The starting design was a nanobody set against a helical segment of serine/threonine-protein phosphatase 5 from a flowering plant.

Target sequence: MGDSSNSNVQKAEELKLRANDAFKANKFSQAVELYDQAIDLNGSNAVYWANRAFAHTKLEEYGSAVQDATKAIEIDPKYSKGYYRRGAAYLAMGKFKEALKDFQQVSGL

Starting nanobody: QVQLQESGGGLVQPGGSLRLSCAASGDFSKLLFIGWYRQAPGHQRELVAVKDSLPKQVYTESVKGRFTISRDNARKMVYLQMNSLKPEDTAVYYCNAFFLSDDDLADDIYNYWGQGTQVTVSS

Here is the predicted structure of the unmutated complex.
Amino acid sequence: MGDSSNSNVQKAEELKLRANDAFKANKFSQAVELYDQAIDLNGSNAVYWANRAFAHTKLEEYGSAVQDATKAIEIDPKYSKGYYRRGAAYLAMGKFKEALKDFQQVSGL
Amino acid sequence: QVQLQESGGGLVQPGGSLRLSCAASGDFSKLLFIGWYRQAPGHQRELVAVKDSLPKQVYTESVKGRFTISRDNARKMVYLQMNSLKPEDTAVYYCNAFFLSDDDLADDIYNYWGQGTQVTVSS
């Protein structure tokens, strides 16, 4: 039976939605904790990693943001949002060459 | 549906200046980034400059110090000021914008391109 894995996927999506709500309320540390839990239940969803990268960027935790965005890209190398999140973090760090390379990937060029 | 429309292209002599404008429709609260790409005949479209919602911007190396991107959210406009133009800047210049879907944290990023405006720098 695959019922526990289906329940974990559904629960991960619910946690992501709660994390998104916390993010919209500017509760970025809380959003990170909820994305952590979503990733624990479904670590193969690139969206969860990209969203946690964004929350880390809001917390000015740019190293963690790069790590999470890189994971999103590893999961889905055509996921434009992963490259955008990593590029934005690199830009905030002053790593302009790395940011430019990622932004070129966002355009699909 | 987002629509982008470029203007300000034309013929200019080396060393001259042009200012490109991009009028964008759409909800700028969902705008991730907006910028300029260019494509010369027989070449791939390349990024020129991009500006996201953060205060920083990035330029391709060949235009640094000569081109300036700016953004007016109230008028839904982005500009590219091009100074000290060279023949190698000759290209069709495209405005490009990425928007989120209905949710800032949604799965999708929507990519929009303008029709392009020709910049010709005669040697």

Numbering runs sequentially along each chain, with no antibody scheme. All structures were computed, and the effects on binding are predictions that no experiment has checked.

The nanobody's CDR1 lay against the target's Tyr84, Phe103 and Val106, while CDR2 and nearby framework residues covered a stretch from target Leu91 to Leu109. CDR3 reached across to target Asn20, Phe23, Lys24, Phe54 and Lys81. Each variant was compared with the working design, the best up to that point. Substituted positions are always the binder's.

## Variant 1: positions 32 and 110

Changing leucine 32 to methionine and tyrosine 110 to lysine left predicted binding about the same. In CDR1, Leu32 had touched target Tyr84 and hydrogen-bonded to it through the backbone; methionine did neither. Position 110 had no lasting contact in either form. Neither substitution was kept.

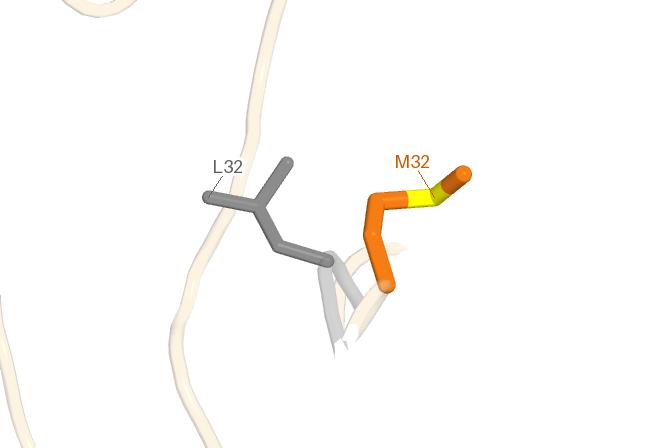
Leucine 32 to methionine, with the old side chain gray and the new one orange; target residues, blue in close-ups, are too distant to appear. The close-ups each come from a single predicted structure, whose polar contacts are dashed; the text goes by what most predictions agree on, which may be fewer bonds.

## Variant 2: positions 56 and 98

Lysine 56 to arginine, with phenylalanine 98 to valine, made no appreciable difference to modelled binding. Arg56 in CDR2 stayed against target Leu91 but lacked lysine's hydrogen bond to the Ala92 backbone. The smaller Val98 in CDR3 reached target Val106 but no longer Ser107. The working design stood.

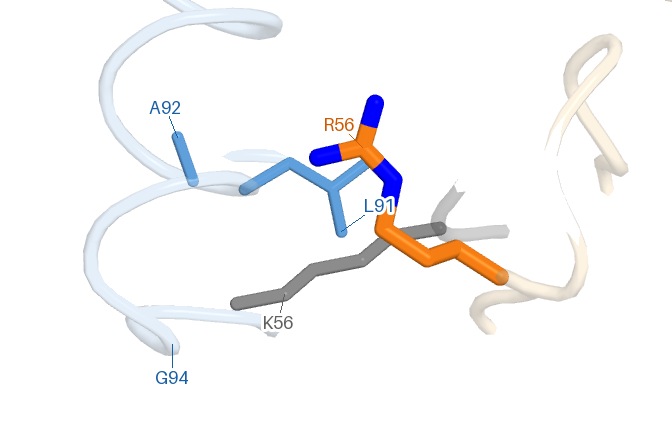
Lysine 56 to arginine beside target Leu91 and Ala92.

## Variant 3: positions 54 and 105

With leucine 54 to tryptophan and leucine 105 to phenylalanine, predicted binding held level. Trp54 lost leucine's marginal contact with target Ala88. Phe105 in CDR3 kept target Asn20 and Phe23 and added Lys24, but gave up Asn51, Phe54 and a backbone hydrogen bond to Lys81. The larger rings were not adopted.

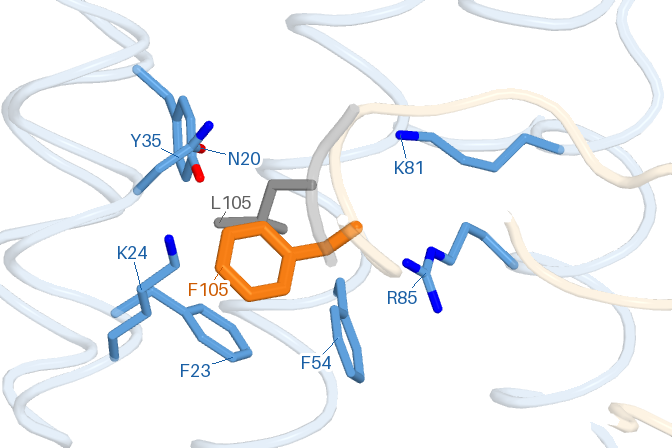
Leucine 105 to phenylalanine near target Asn20, Phe23 and Lys24.

## Variant 4: positions 32 and 105

Leucine 32 to phenylalanine and leucine 105 to isoleucine were together predicted to be neutral. Phe32 lost target Tyr84, and Ile105 retained Asn20, Phe23 and Asn51 but not Phe54 or Lys81. The contacts did not explain why these losses were tolerated. Both leucines stayed.

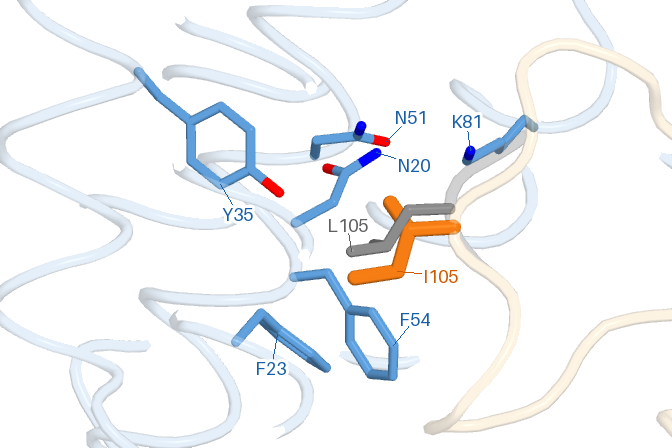
Leucine 105 to isoleucine near target Asn20, Phe23 and Asn51.

## Variant 5: positions 33 and 100

Phenylalanine 33 to leucine, paired with leucine 100 to aspartate, was predicted to strengthen binding. Leu33 covered the same target residues as the ring had: Tyr84, Phe103 and Val106. In CDR3, Asp100 formed a salt bridge with target Lys81 where leucine had made no stable contact. The charge pairing may have helped, though it was not tested alone. Both substitutions entered the working design.

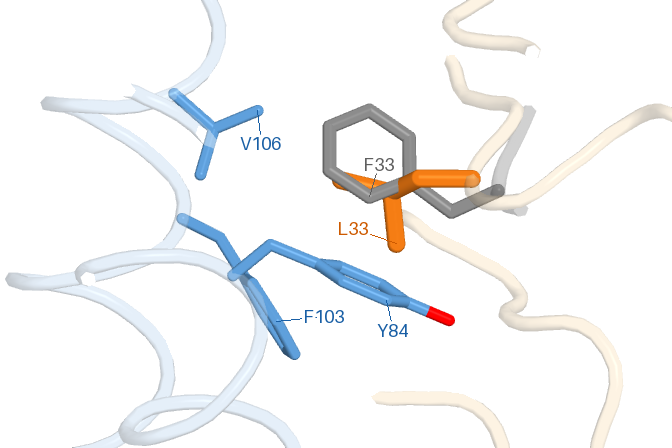
Phenylalanine 33 to leucine against target Tyr84, Phe103 and Val106.

## Variant 6: positions 100 and 108

Predicted binding hardly moved with aspartate 100 to phenylalanine and aspartate 108 to leucine. The salt bridge to target Lys81 disappeared, and neither hydrophobic replacement found a partner, although binder Leu105 gained target Phe54. The bridge therefore seemed dispensable in this setting. Both aspartates remained.

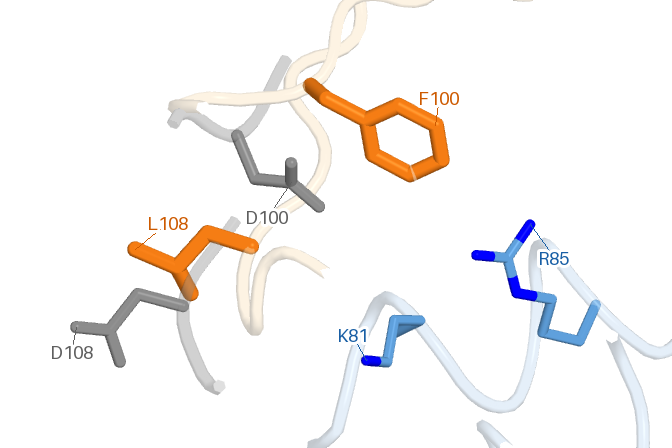
Aspartate 100 to phenylalanine and aspartate 108 to leucine near target Lys81 and Arg85.

## Variant 7: positions 58 and 98

Valine 58 to alanine and phenylalanine 98 to valine were predicted to strengthen binding greatly. Ala58 in CDR2 kept target Leu100 and exchanged Phe103 for Phe96, while Val98 kept target Val106 and lost Ser80. Elsewhere, binder Val50 reached target Leu100, and binder Tyr37 regained a hydrogen bond to target Ser107.

Smaller side chains may have let the surfaces settle together. Val98 had brought no gain in variant 2, which suggested a role for Ala58, but the background differed. Both were carried forward.

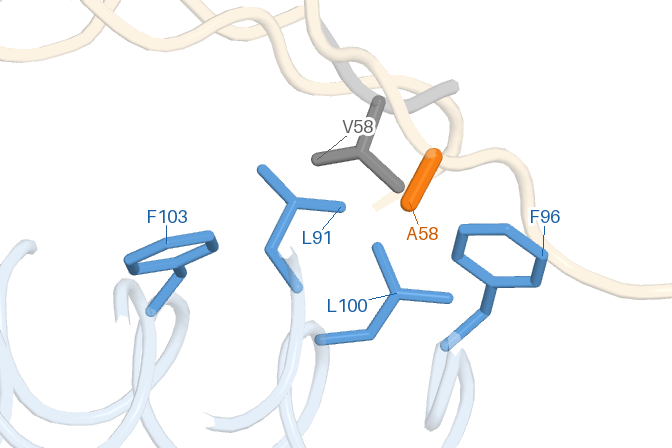
Valine 58 to alanine among target Phe96, Leu100 and Phe103.

## Variant 8: positions 32 and 53

Leucine 32 to tyrosine, with serine 53 to valine, weakened predicted binding sharply. Tyr32 added target Phe54 to its contact with Tyr84, while Val53 lost serine's slight touch on Tyr84. Binder Val50 left target Leu100, and binder Asn111 lost its hydrogen bond to the target's Ser107 backbone. These distant losses suggested a shifted fit, and the pair was dropped.

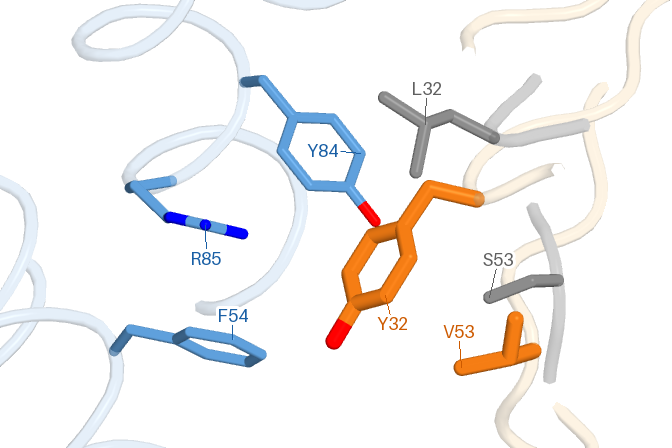
Leucine 32 to tyrosine and serine 53 to valine near target Phe54 and Tyr84.

## Variant 9: positions 104 and 105

Aspartate 104 to methionine and leucine 105 to valine left expected binding essentially unchanged. Met104 gained target Phe54 and kept a backbone hydrogen bond to Arg85, but lost that to Lys81. The shorter Val105 held target Asn20, Phe23 and Phe54 while releasing Lys24 and Asn51. Gains and losses may have cancelled, and neither substitution was retained.

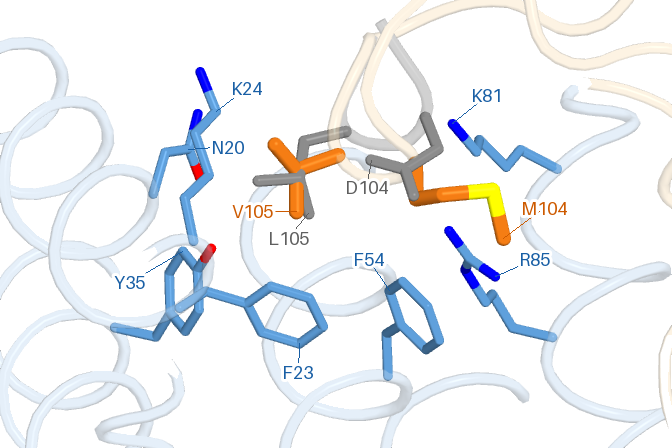
Aspartate 104 to methionine and leucine 105 to valine near target Phe23, Phe54 and Arg85.

## Variant 10: positions 58 and 111

Alanine 58 to serine plus asparagine 111 to valine was predicted to weaken binding. Ser58 still met target Phe96 and Leu100, placing a hydroxyl against nonpolar side chains, plausibly at a cost. Val111 in CDR3 touched target Ser107 but lacked asparagine's hydrogen bond, although binder Asn96 gained one to that serine. The variant was set aside.

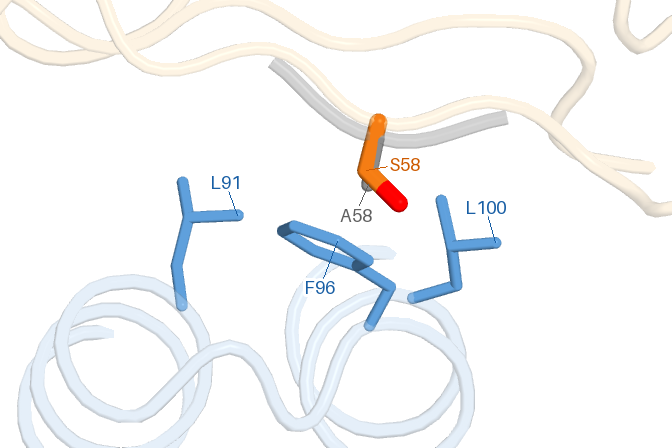
Alanine 58 to serine beside target Phe96 and Leu100.

## Variant 11: positions 33 and 109

A large drop in predicted binding followed leucine 33 to tyrosine and isoleucine 109 to phenylalanine. Tyr33 lost target Val106, and Phe109 in CDR3 traded target Ser80 and Val106 for Tyr84. Binder Val98 also left Val106, and the salt bridge from binder Asp100 broke. The rings may have crowded this shared patch, and both were discarded.

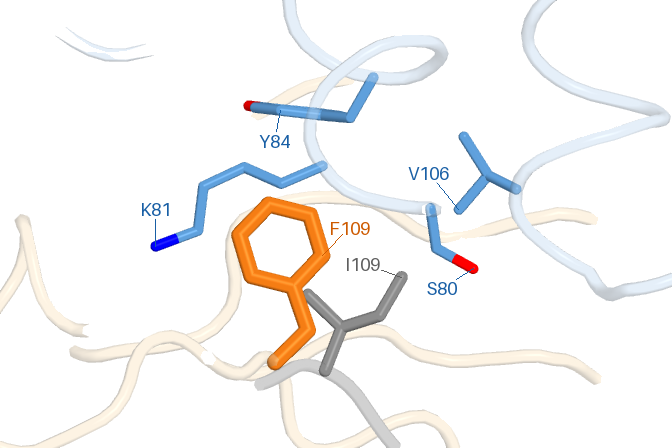
Isoleucine 109 to phenylalanine near target Ser80, Lys81, Tyr84 and Val106.

## Variant 12: positions 33 and 103

Modelled binding weakened with leucine 33 to methionine and aspartate 103 to isoleucine. Met33 lost target Tyr84. In CDR3, Ile103 replaced a salt bridge to target Lys24 with a backbone hydrogen bond, and neighbouring Asp104 lost its bonds to target Lys81 and Arg85. Either substitution could have been responsible, and neither was kept.

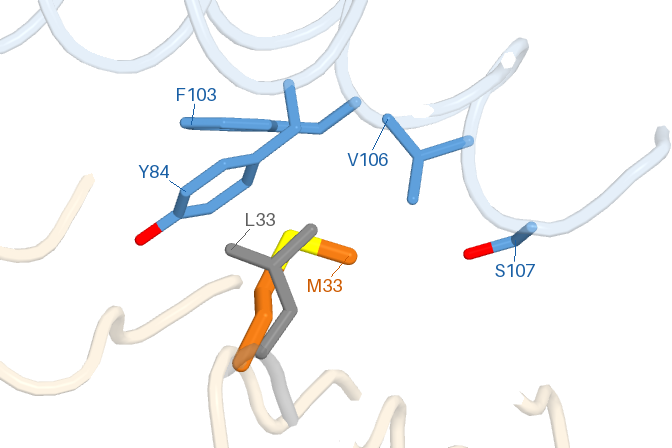
Leucine 33 to methionine near target Tyr84, Phe103 and Val106.

## Variant 13: positions 106 and 109

Alanine 106 to aspartate and isoleucine 109 to leucine strengthened predicted binding. Ala106 had only grazed target Lys81, whereas Asp106 formed a salt bridge with target Lys16, hydrogen-bonded to Asn20 and Asn51, and touched Val47. A carboxylate suits such amine and amide donors.

Leu109 exchanged target Val106 for Tyr84, and binder Asp108 gained target Tyr79 and Ser80. The polar network was a plausible cause, though not isolated. Both substitutions joined the working design.

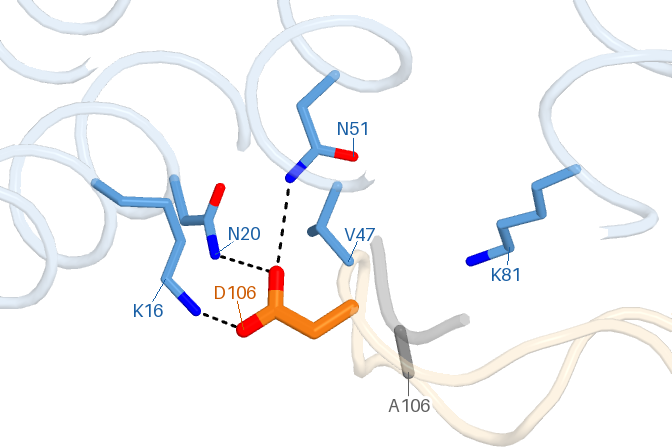
Alanine 106 to aspartate among target Lys16, Asn20, Val47 and Asn51.

## Variant 14: positions 33 and 100

Leucine 33 to isoleucine, with aspartate 100 to glutamine, was expected to weaken binding. Leu33 by then touched only target Phe103, and Ile33 added Tyr84 and Val106. However, neutral Gln100 lost the salt bridge to target Lys81, and binder Asp108 left target Ser80. Given variant 6, the lost bridge was an uncertain explanation. The working design was unchanged.

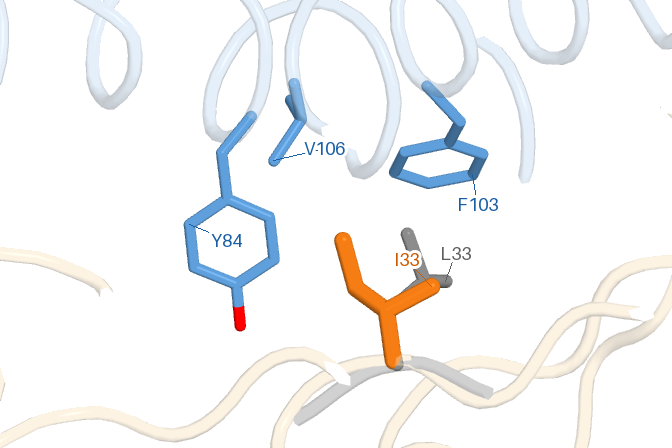
Leucine 33 to isoleucine against target Tyr84, Phe103 and Val106.

## Variant 15: positions 56 and 111

Lysine 56 to arginine and asparagine 111 to valine together were predicted to strengthen binding. Arg56 extended its contact from target Leu91 to Ala92. Val111 gave up the hydrogen bond to target Ser107 but gained nonpolar contact with Val106. Binder Asn96 bonded to Ser107, and the backbone of binder Leu47 to target Gln104. Each substitution had appeared earlier without benefit, so context probably mattered. Both were adopted.

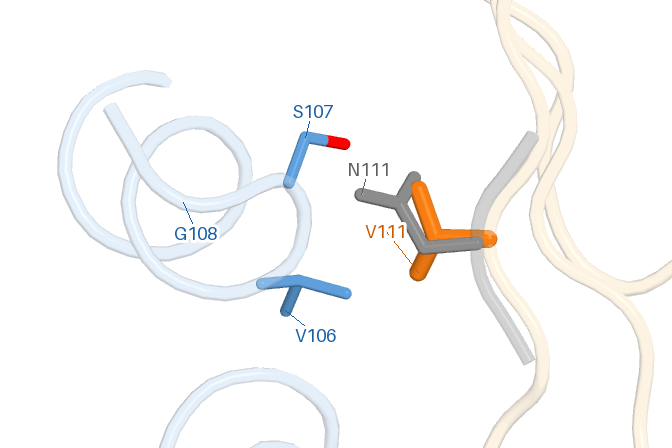
Asparagine 111 to valine beside target Val106 and Ser107.

## Variant 16: positions 56 and 103

Arginine 56 to tyrosine and aspartate 103 to glutamate weakened predicted binding. Tyr56 kept target Leu91 and Ala92, and position 103 remained at the fringe of target Lys24. Binder Asp108 lost target Ser80, but the local contacts offered little explanation. The pair was rejected.

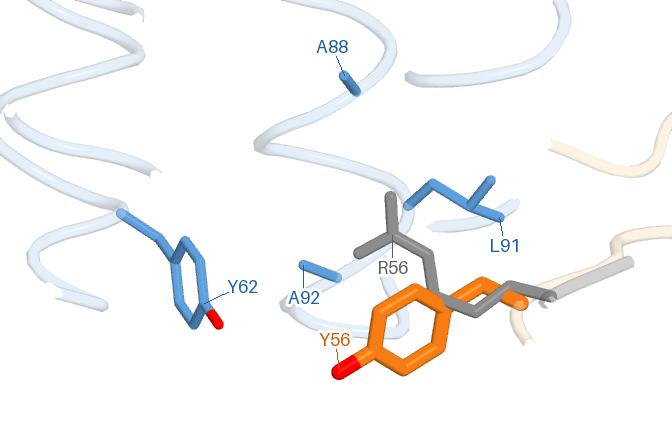
Arginine 56 to tyrosine near target Leu91 and Ala92.

## The resulting design

Variant 15 was the best overall, with a confidently modelled interface and far stronger predicted binding than the start. It carried the substitutions Leu33, Arg56, Ala58, Val98, Asp100, Asp106, Leu109 and Val111.

Final nanobody: QVQLQESGGGLVQPGGSLRLSCAASGDFSKLLLIGWYRQAPGHQRELVAVKDSLPRQAYTESVKGRFTISRDNARKMVYLQMNSLKPEDTAVYYCNAVFDSDDDLDDDLYVYWGQGTQVTVSS

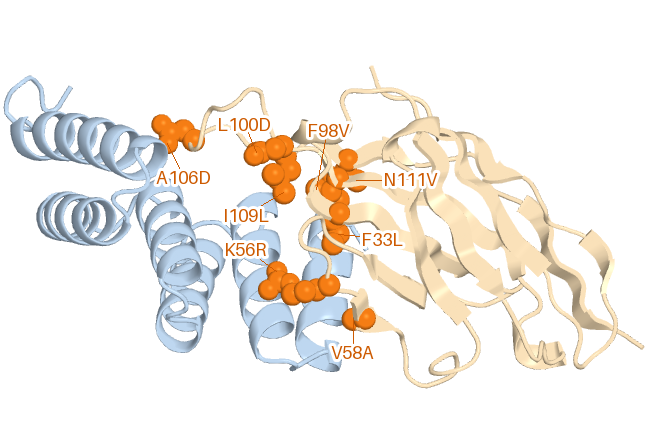
The final complex, with the target pale blue, the binder pale orange and side chains that differ from the start as orange spheres.

Substitutions came in pairs, so preferences at single positions remained inferences. The predictions favored compact nonpolar side chains on the target's hydrophobic face: binder Ala58 against Phe96 and Leu100, binder Leu33, Leu47 and Val50 around Phe103, and binder Val98 and Val111 against Val106. Binder Arg56 covered target Leu91 and Ala92, while binder Tyr37 and Asn96 hydrogen-bonded to target Ser107.

Along CDR3, they favored aspartate at 106 for target Lys16, Asn20 and Asn51, leucine at 109 beside target Tyr84, and backbone hydrogen bonds to target Lys81. Asp100 was retained, although its salt bridge was absent from the final model. Position 105, against target Phe23, tolerated several hydrophobic side chains.

The combinations to avoid, by these predictions, included those with tyrosine at binder position 32, 33 or 56, phenylalanine at 109, or a polar serine at 58.